The target is a putative 2-succinyl-6-hydroxy-2,4-cyclohexadiene-1-carboxylate synthase from Alteromonadales.

Target sequence: MLAYRCDGDSQRPVLVLLHGLLGDKDDWQAILPRLSRHFCCIALDLPGHGASPALEGDPDSSGFQRVVTHILSTLDELKINRFHLLGYSLGGRIALHLAQHLAKRSPERLLSLHLESCHPGLSDDAERAQRLEQDRRWQQKLLSLPITDFLALWYRQGVFASLSDAQRQRLIQKRAHNSPEALASIYLPTSLGQQADLAQLPGELTIPWHYYVGLQDDKFLALASAWQARQGISLTKVPKAGHNVHLAQPEAFCDALIANLRIQA

Starting binder, a nanobody, numbered like the target straight along the chain: QVQLQESGGGLVQAGGSLRLSCAASGTLSSNSIMGWYRQAPGKEREFVATIIRDGIAAYADSVKGRFTISRDNAKNTVYLQMNSLKPEDTAVYYCAVLPWAFDGDMYWGQGTQVTVSS

Folding the sequences together gives this model.
Amino acid sequence: MLAYRCDGDSQRPVLVLLHGLLGDKDDWQAILPRLSRHFCCIALDLPGHGASPALEGDPDSSGFQRVVTHILSTLDELKINRFHLLGYSLGGRIALHLAQHLAKRSPERLLSLHLESCHPGLSDDAERAQRLEQDRRWQQKLLSLPITDFLALWYRQGVFASLSDAQRQRLIQKRAHNSPEALASIYLPTSLGQQADLAQLPGELTIPWHYYVGLQDDKFLALASAWQARQGISLTKVPKAGHNVHLAQPEAFCDALIANLRIQA
Amino acid sequence: QVQLQESGGGLVQAGGSLRLSCAASGTLSSNSIMGWYRQAPGKEREFVATIIRDGIAAYADSVKGRFTISRDNAKNTVYLQMNSLKPEDTAVYYCAVLPWAFDGDMYWGQGTQVTVSS
């Protein structure tokens, strides 16, 4: 059973929210008050994060199916049969795997798919191997450095270039409670190097799906633009936002998400 | 690992044209992305256009119909043809390359100044 928070009337349509690495169910706080007026919001703590248990099994093998199983088991326990899905970064990559699983097993359960700043998967085995090796080095730092030193390195990566020094420091302090051992249980198993190439999956779905990217996120804007050009994805570009769009521009993100979640007349 | 050489900037009257080019040294994967960004004084850097190896391009709304991005894969060179230039197009234009399948950091050129006089 994954830990969760529920915001909104239980009679409203369900929206499931999956946070990114180092996050937890409370990362959605800036948008939950507004979204809960329209939805029953179920924000999960992913395995190894927040109040959820560490991911079990071999830490050196792919864990996406194991994470999907834990998410579905939690939703089944809550009696949630049909839901909309929003995933940010790592949570978006997990959402892609969950959508793939449901398309095969129970396609009626997923009502729409919303992807924030996530990678659809690498198409080249050499690139997957290189990414996995980079992630092994990050895991070694995670397990060997004081957590605040690890976080200082983590938030200096190029995808976080839009953060001010004050914003970085606040994130470091907010994330300092993470357990390195618990995080390590999910880090390599959900590496982009372990991920399937799911770039074509959303085009094969019969449900609405949408991608959200910040205009200050140079890398993911380039990725999303190429994906849109090749596959015709529904792309929402949010001004004045970096990698974490819902944190940087919570009102604009909610406007776009609510508009995209409404059924066309 | 990837070095970028930009050329083609300069001063032009409104309504005129310029062609920017950027040659990338080093290895680019089959999934590499090349593109152009720009930054006007006192403003944030903004996206202009990108192109993937297959020639599929994406554009910012502000430049659609006026700018054309193209790519010579044999020379690892990206071009930006800028027509019907306006004073608001005045900026430093940066070549950008993501050499691996959306993994790793983007590489940036030194920038080339484009000035459009009225």

Every structure and outcome below is computed, not measured: a change in binding means a change in how a structure prediction model scored that variant's interface.

## Round 1: P99L

The first substitution fell in CDR3, the longest of the binder's three variable loops. P99 had no steady contact with the target. I'd call P99L a predicted winner for binding the target, and it became part of the baseline. The backbone of L99 now hydrogen-bonded to target K219, while binder S29 settled against E127 and A101 against Q130. Proline restricts the backbone and leucine does not, which may be what allowed the new bond.

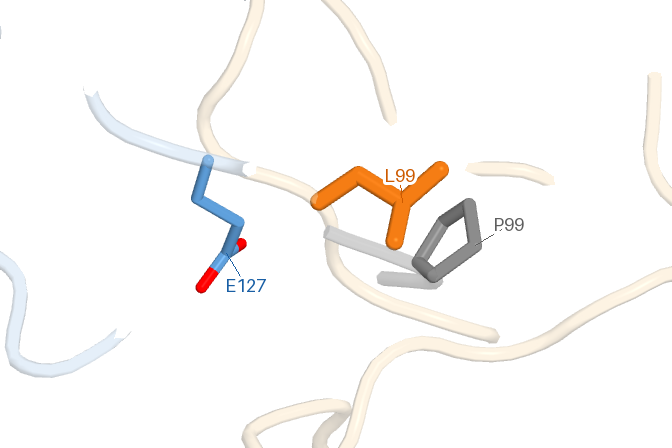
P99L in close-up, with the old side chain in gray, the new one in orange and target residue E127 in blue. In every panel, a dashed line is a polar contact in that particular model; only those that persist from model to model count as bonds in the text.

## Round 2: S29D

S29 sits in CDR1, where it rested against target E127. The modelled interface with the target after S29D was plausibly as stable as before, so the baseline stayed put. D29 still touched E127, but now held a negative charge close to another one. Neighboring S30 gained hydrogen bonds to E127, from both side chain and backbone, and these may have offset the repulsion.

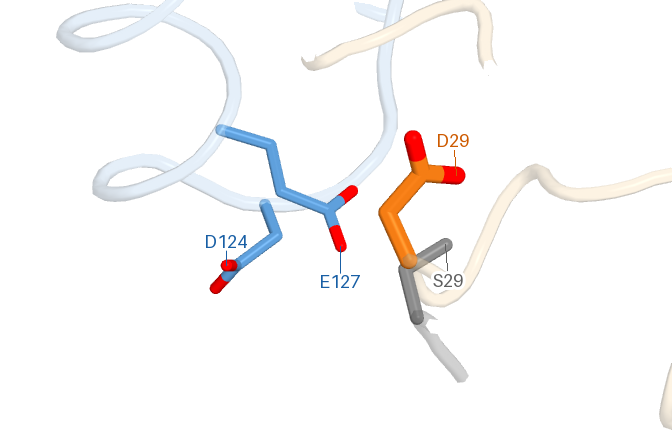
S29D in close-up, with target residues D124 and E127.

## Round 3: G104R

G104, in CDR3, has no side chain and only grazed the target near G158, V159 and K219. There was reason to expect, from the prediction, that G104R made binding to the target neither stronger nor weaker; the baseline was kept. R104 reached a good deal: a salt bridge with D135, a hydrogen bond to Q157 and contact with W154. It also sat close to R131, and that clash of positive charges may have cancelled the gains.

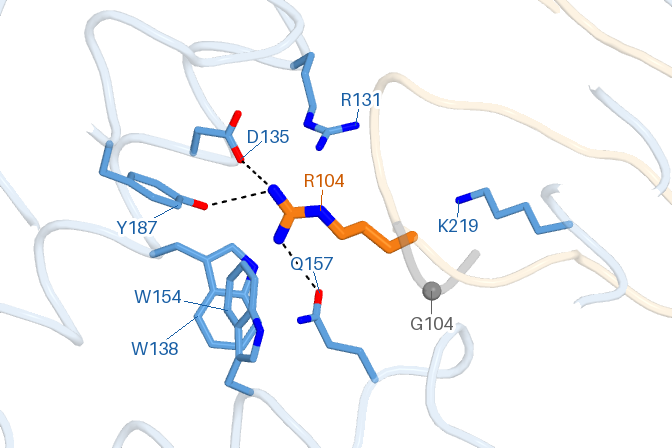
G104R in close-up, with target residues including R131, D135, W154 and Q157.

## Round 4: A58K

A58 belongs to CDR2, and its small methyl group lay against target S225. When A58K was put into the binder, predicted affinity for the target fell sharply, and the substitution was dropped. The model could not place the variant with confidence, so there are no new contacts to read. A long, charged side chain was probably too much for a spot that had held an alanine.

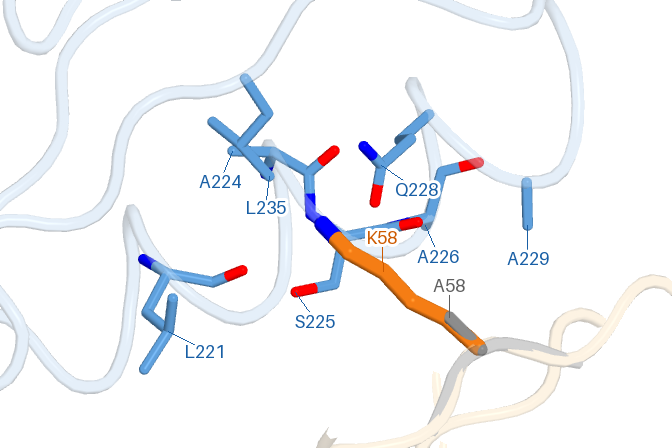
A58K in close-up, laid onto the earlier pose, with target residues including S225, A226 and A229.

## Round 5: A58Q

The same alanine, still against S225, was next exchanged for glutamine, which is long and polar but uncharged. Should A58Q be made, recognition of the target was predicted to deteriorate, plainly though not drastically. It was not kept. Q58 did hydrogen-bond to S225, but elsewhere Y37 lost its bond to the backbone of D218 and F47 its contact with L221. The likely reason is bulk: making room for Q58 may have disturbed its framework neighbors.

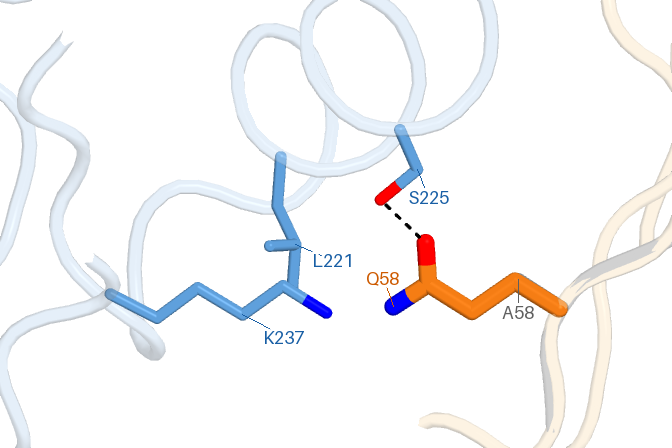
A58Q in close-up, with target residues L221, S225 and K237.

## Round 6: W100Y

W100, in CDR3, lay against H119, L122, K219, F220 and L223 of the target, and its backbone hydrogen-bonded to R131. I'd call W100Y a loser for binding the target, on the model's prediction, and the baseline stood. Y100 touched only E127 and Q130. Tyrosine is aromatic too, but smaller and more polar, and it probably could not cover the same greasy surface. New contacts from N31 to E127 did not make up the difference.

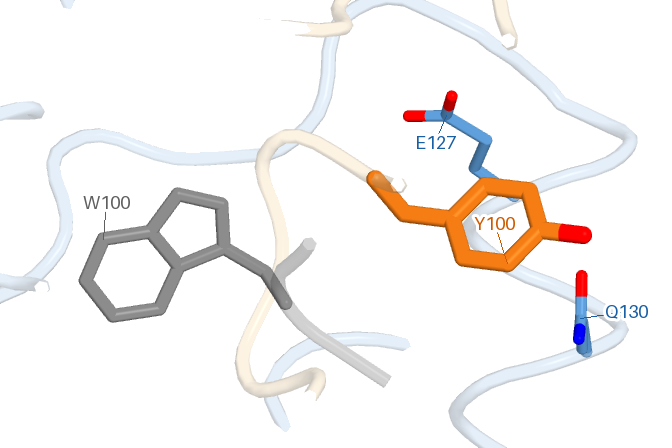
W100Y in close-up, with target residues E127 and Q130.

## Round 7: L98R

L98, also in CDR3, rested on target K219. The interface with the target after L98R was plausibly less stable, according to the model, and the substitution was set aside. R98 formed a salt bridge with D218, which looks attractive in isolation. But the whole pose shifted, and W100 lost its contacts with L122 and K219. R98 also still lay against K219, so two positive charges now met where a neutral leucine had been, a plausible cost.

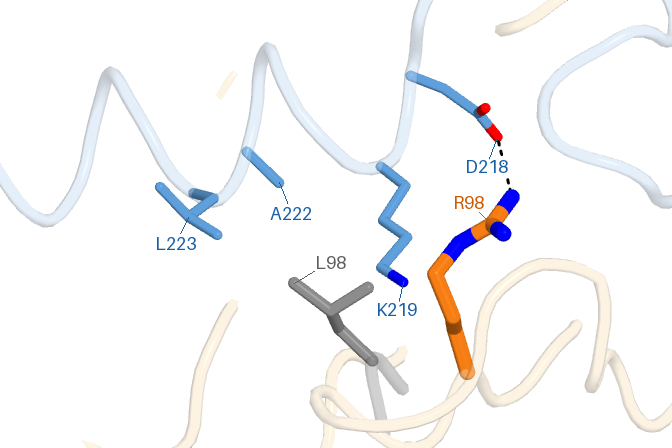
L98R in close-up, with target residues D218, K219, A222 and L223.

## Round 8: W100V

W100, with the broad set of contacts described in round 6, was next replaced by valine, which is greasy but much smaller. There was reason to expect that W100V made binding to the target much weaker, as far as the prediction goes, so W100 remained. V100 kept only L223 from the old side-chain contacts, and its backbone hydrogen-bonded to H119 instead of R131. Valine probably has too little surface to fill the space.

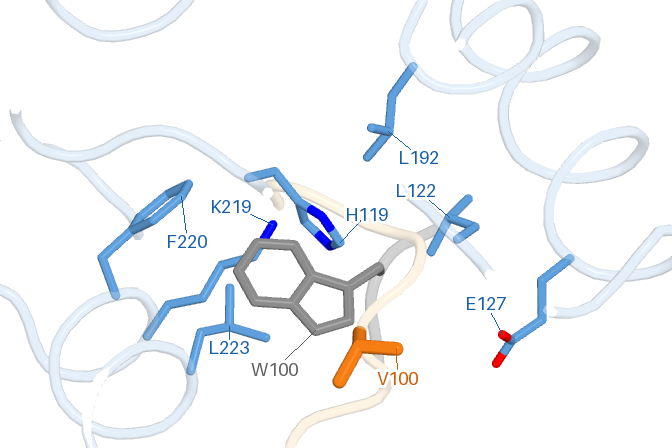
W100V in close-up, with target residues including H119, L122, K219, F220 and L223.

## Round 9: A58H

A58 was still in place against S225 when histidine was tried there. When A58H was put into the binder, predicted affinity for the target fell steeply, and alanine was retained. Again the model gave no pose it could stand behind, so contacts cannot explain the result directly. Like lysine and glutamine, histidine is much larger than alanine, and crowding is the simplest inference.

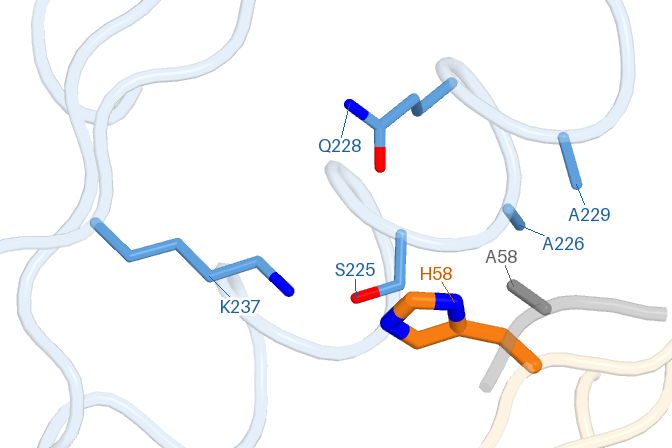
A58H in close-up, with target residues including S225, A226, A229 and K237.

## Round 10: M106I

M106, near the end of CDR3, lay against D218 and K219 of the target. Should M106I be made, recognition of the target was predicted to improve greatly, and the substitution joined P99L in the baseline. I106 kept the contact with K219 but gave up D218. In CDR1, S30 gained a hydrogen bond to D124, and N31 one to the backbone of S123 as well as contact with L122. Isoleucine is as greasy as methionine but less flexible, which may have helped; the contacts alone hardly account for so large a change.

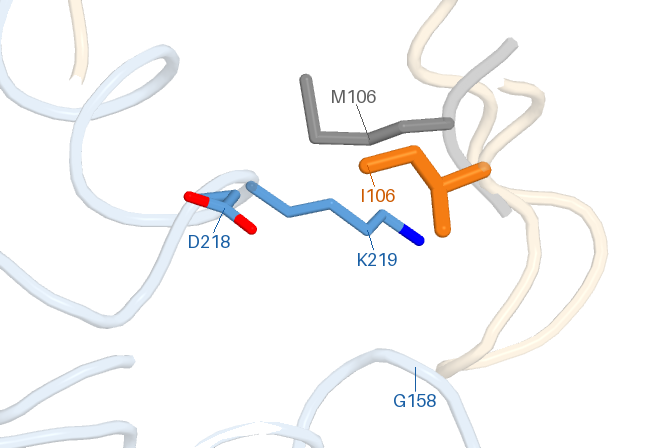
M106I in close-up, with target residues G158, D218 and K219.

## Round 11: G104D

Back at G104, which still only brushed Q157, G158, V159 and K219, the new side chain was a short, acidic one. I'd call G104D a loser for binding the target, in the model's estimate, and the glycine stayed. D104 lay against Q157 and formed no salt bridge. Its charge may have gone unpaired, though the contacts do not settle the matter.

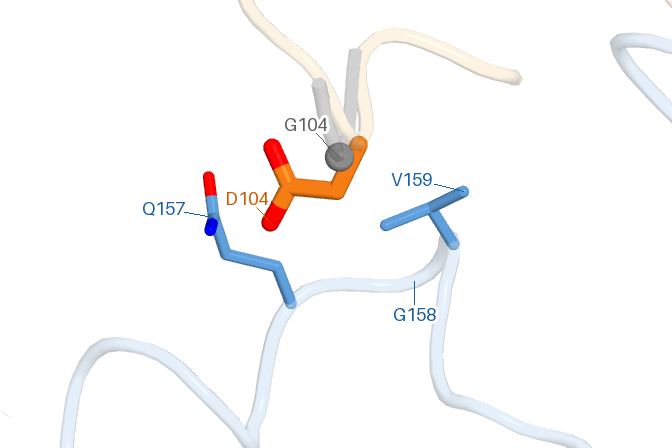
G104D in close-up, with target residues Q157, G158 and V159.

## Round 12: D103E

D103, in CDR3, formed a salt bridge with target R131, touched V159, and hydrogen-bonded to K219 through its backbone. The predicted interface with the target after D103E was plausibly as stable as before, and the baseline went unchanged. E103 kept both the salt bridge and the backbone bond, trading V159 for W154. Glutamate carries the same charge on a slightly longer arm, which probably explains the tie.

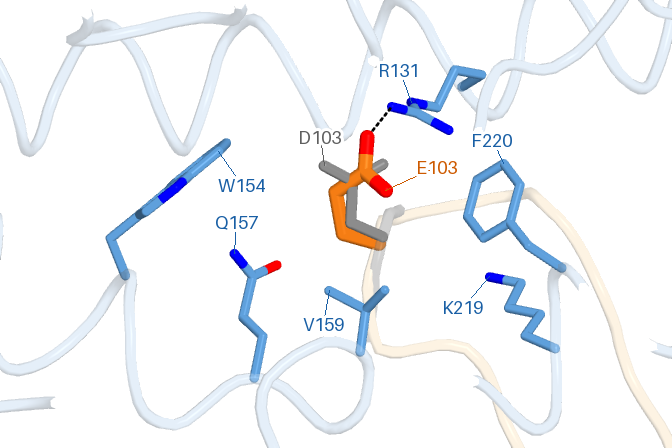
D103E in close-up, with target residues including R131, W154, V159 and K219.

## Round 13: A101I

A101, beside W100 in CDR3, rested on target Q130. There was reason to expect, by the model's account, that A101I made binding to the target weaker, and it was not adopted. I101 still lay against Q130, but I106 lost its contact with K219. The larger side chain may have nudged the loop out of its preferred position.

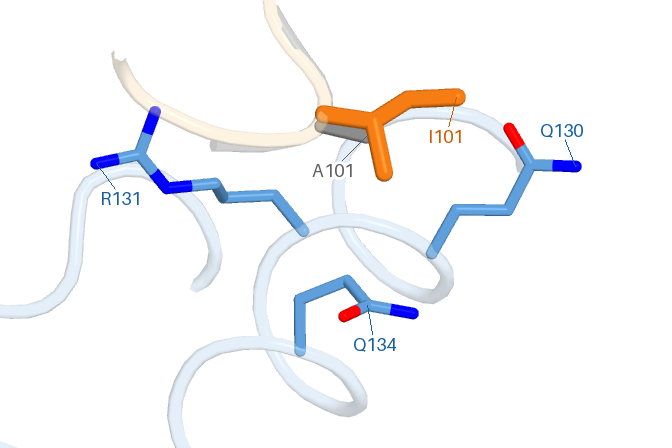
A101I in close-up, with target residues Q130, R131 and Q134.

## Round 14: D103H

D103 still held its salt bridge with R131, its backbone bond to K219 and its contact with V159. When D103H was put into the binder, predicted affinity for the target fell a long way, and aspartate was kept. H103 touched plenty, with hydrogen bonds to R131 and D135 and contacts with W138, W154 and Q157. The salt bridge and the backbone bond were both gone, however. Losing the negative charge opposite R131 is the likeliest cause.

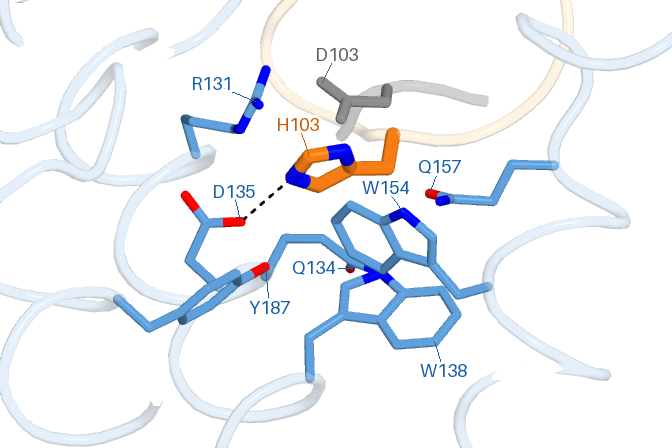
D103H in close-up, with target residues including R131, D135, W138, W154 and Q157.

## Round 15: I56G

I56, in CDR2, lay against A229 and R230 of the target. Should I56G be made, recognition of the target was predicted to deteriorate, clearly but not severely, so the isoleucine stayed. G56 had no steady contact with the target, and S30 lost its hydrogen bond to D124. Removing a greasy side chain from the interface is the probable reason.

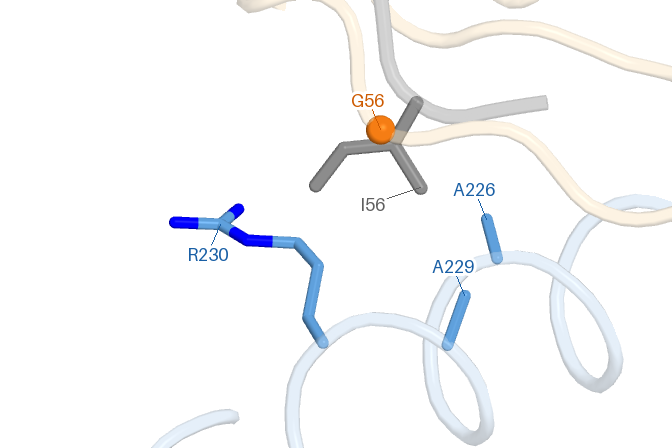
I56G in close-up, with target residues A226, A229 and R230.

## Round 16: I33Y

I33, in CDR1, lay against target A222. I'd call I33Y a winner for binding the target, again as a prediction, and it entered the baseline beside P99L and M106I. Y33 reached A222, L223 and A226, and F47 gained contact with A222 and S225. There were losses too: N31 let go of L122 and the backbone of S123, and I56 of A229. The larger aromatic ring probably covered more of the helix than isoleucine could.

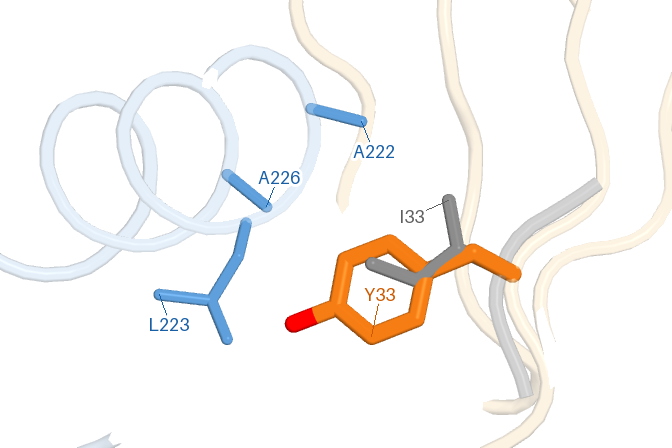
I33Y in close-up, with target residues A222, L223 and A226.

## Round 17: S29P

S29 now hydrogen-bonded to E127 as well as resting on it. The modelled interface with the target after S29P was plausibly as stable as before, and serine stayed in the baseline. P29 kept the contact but not the hydrogen bond, and the backbone of N31 lost its own bond to E127. Those bonds, at the edge of a charged residue, may simply have counted for little.

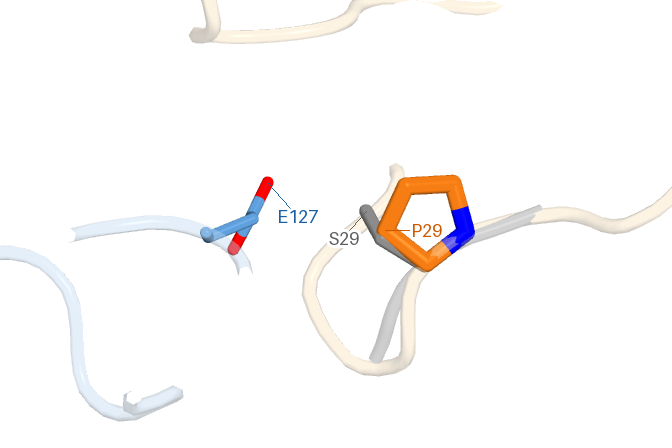
S29P in close-up, with target residue E127.

## The final design

The best design carries P99L, M106I and I33Y, and is predicted to bind far better than the starting one: QVQLQESGGGLVQAGGSLRLSCAASGTLSSNSYMGWYRQAPGKEREFVATIIRDGIAAYADSVKGRFTISRDNAKNTVYLQMNSLKPEDTAVYYCAVLLWAFDGDIYWGQGTQVTVSS

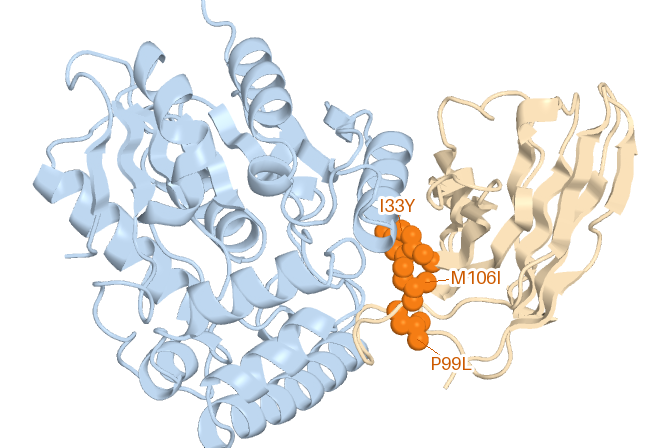
The whole final complex, with the target in pale blue, the binder in pale orange and the changed side chains as orange spheres.

## What this target wants from a binder

The predictions favor a binder that lays greasy and aromatic side chains along the target's helix from D218 to R230. Position 100 wants tryptophan, since both smaller replacements lost. Position 33 favors a large aromatic over isoleucine, 56 a greasy side chain over none, and 106 isoleucine over methionine.

Small residues matter as well. Position 58 faces S225 and did best with alanine; all three larger side chains lost, whether charged or not. Position 101 also favored alanine over isoleucine.

Charge has to be matched. Position 103 wants an acid opposite R131, and either length served. Near K219, an arginine at 98 did worse than leucine despite its salt bridge with D218. Position 104 gained nothing from arginine and lost with aspartate, so glycine remains a sensible choice. Leucine beat proline at 99, while 29 tolerated quite different residues.

R45 with D218 and D54 with R230 form salt bridges in the final model, but neither was tested, so their worth is unknown.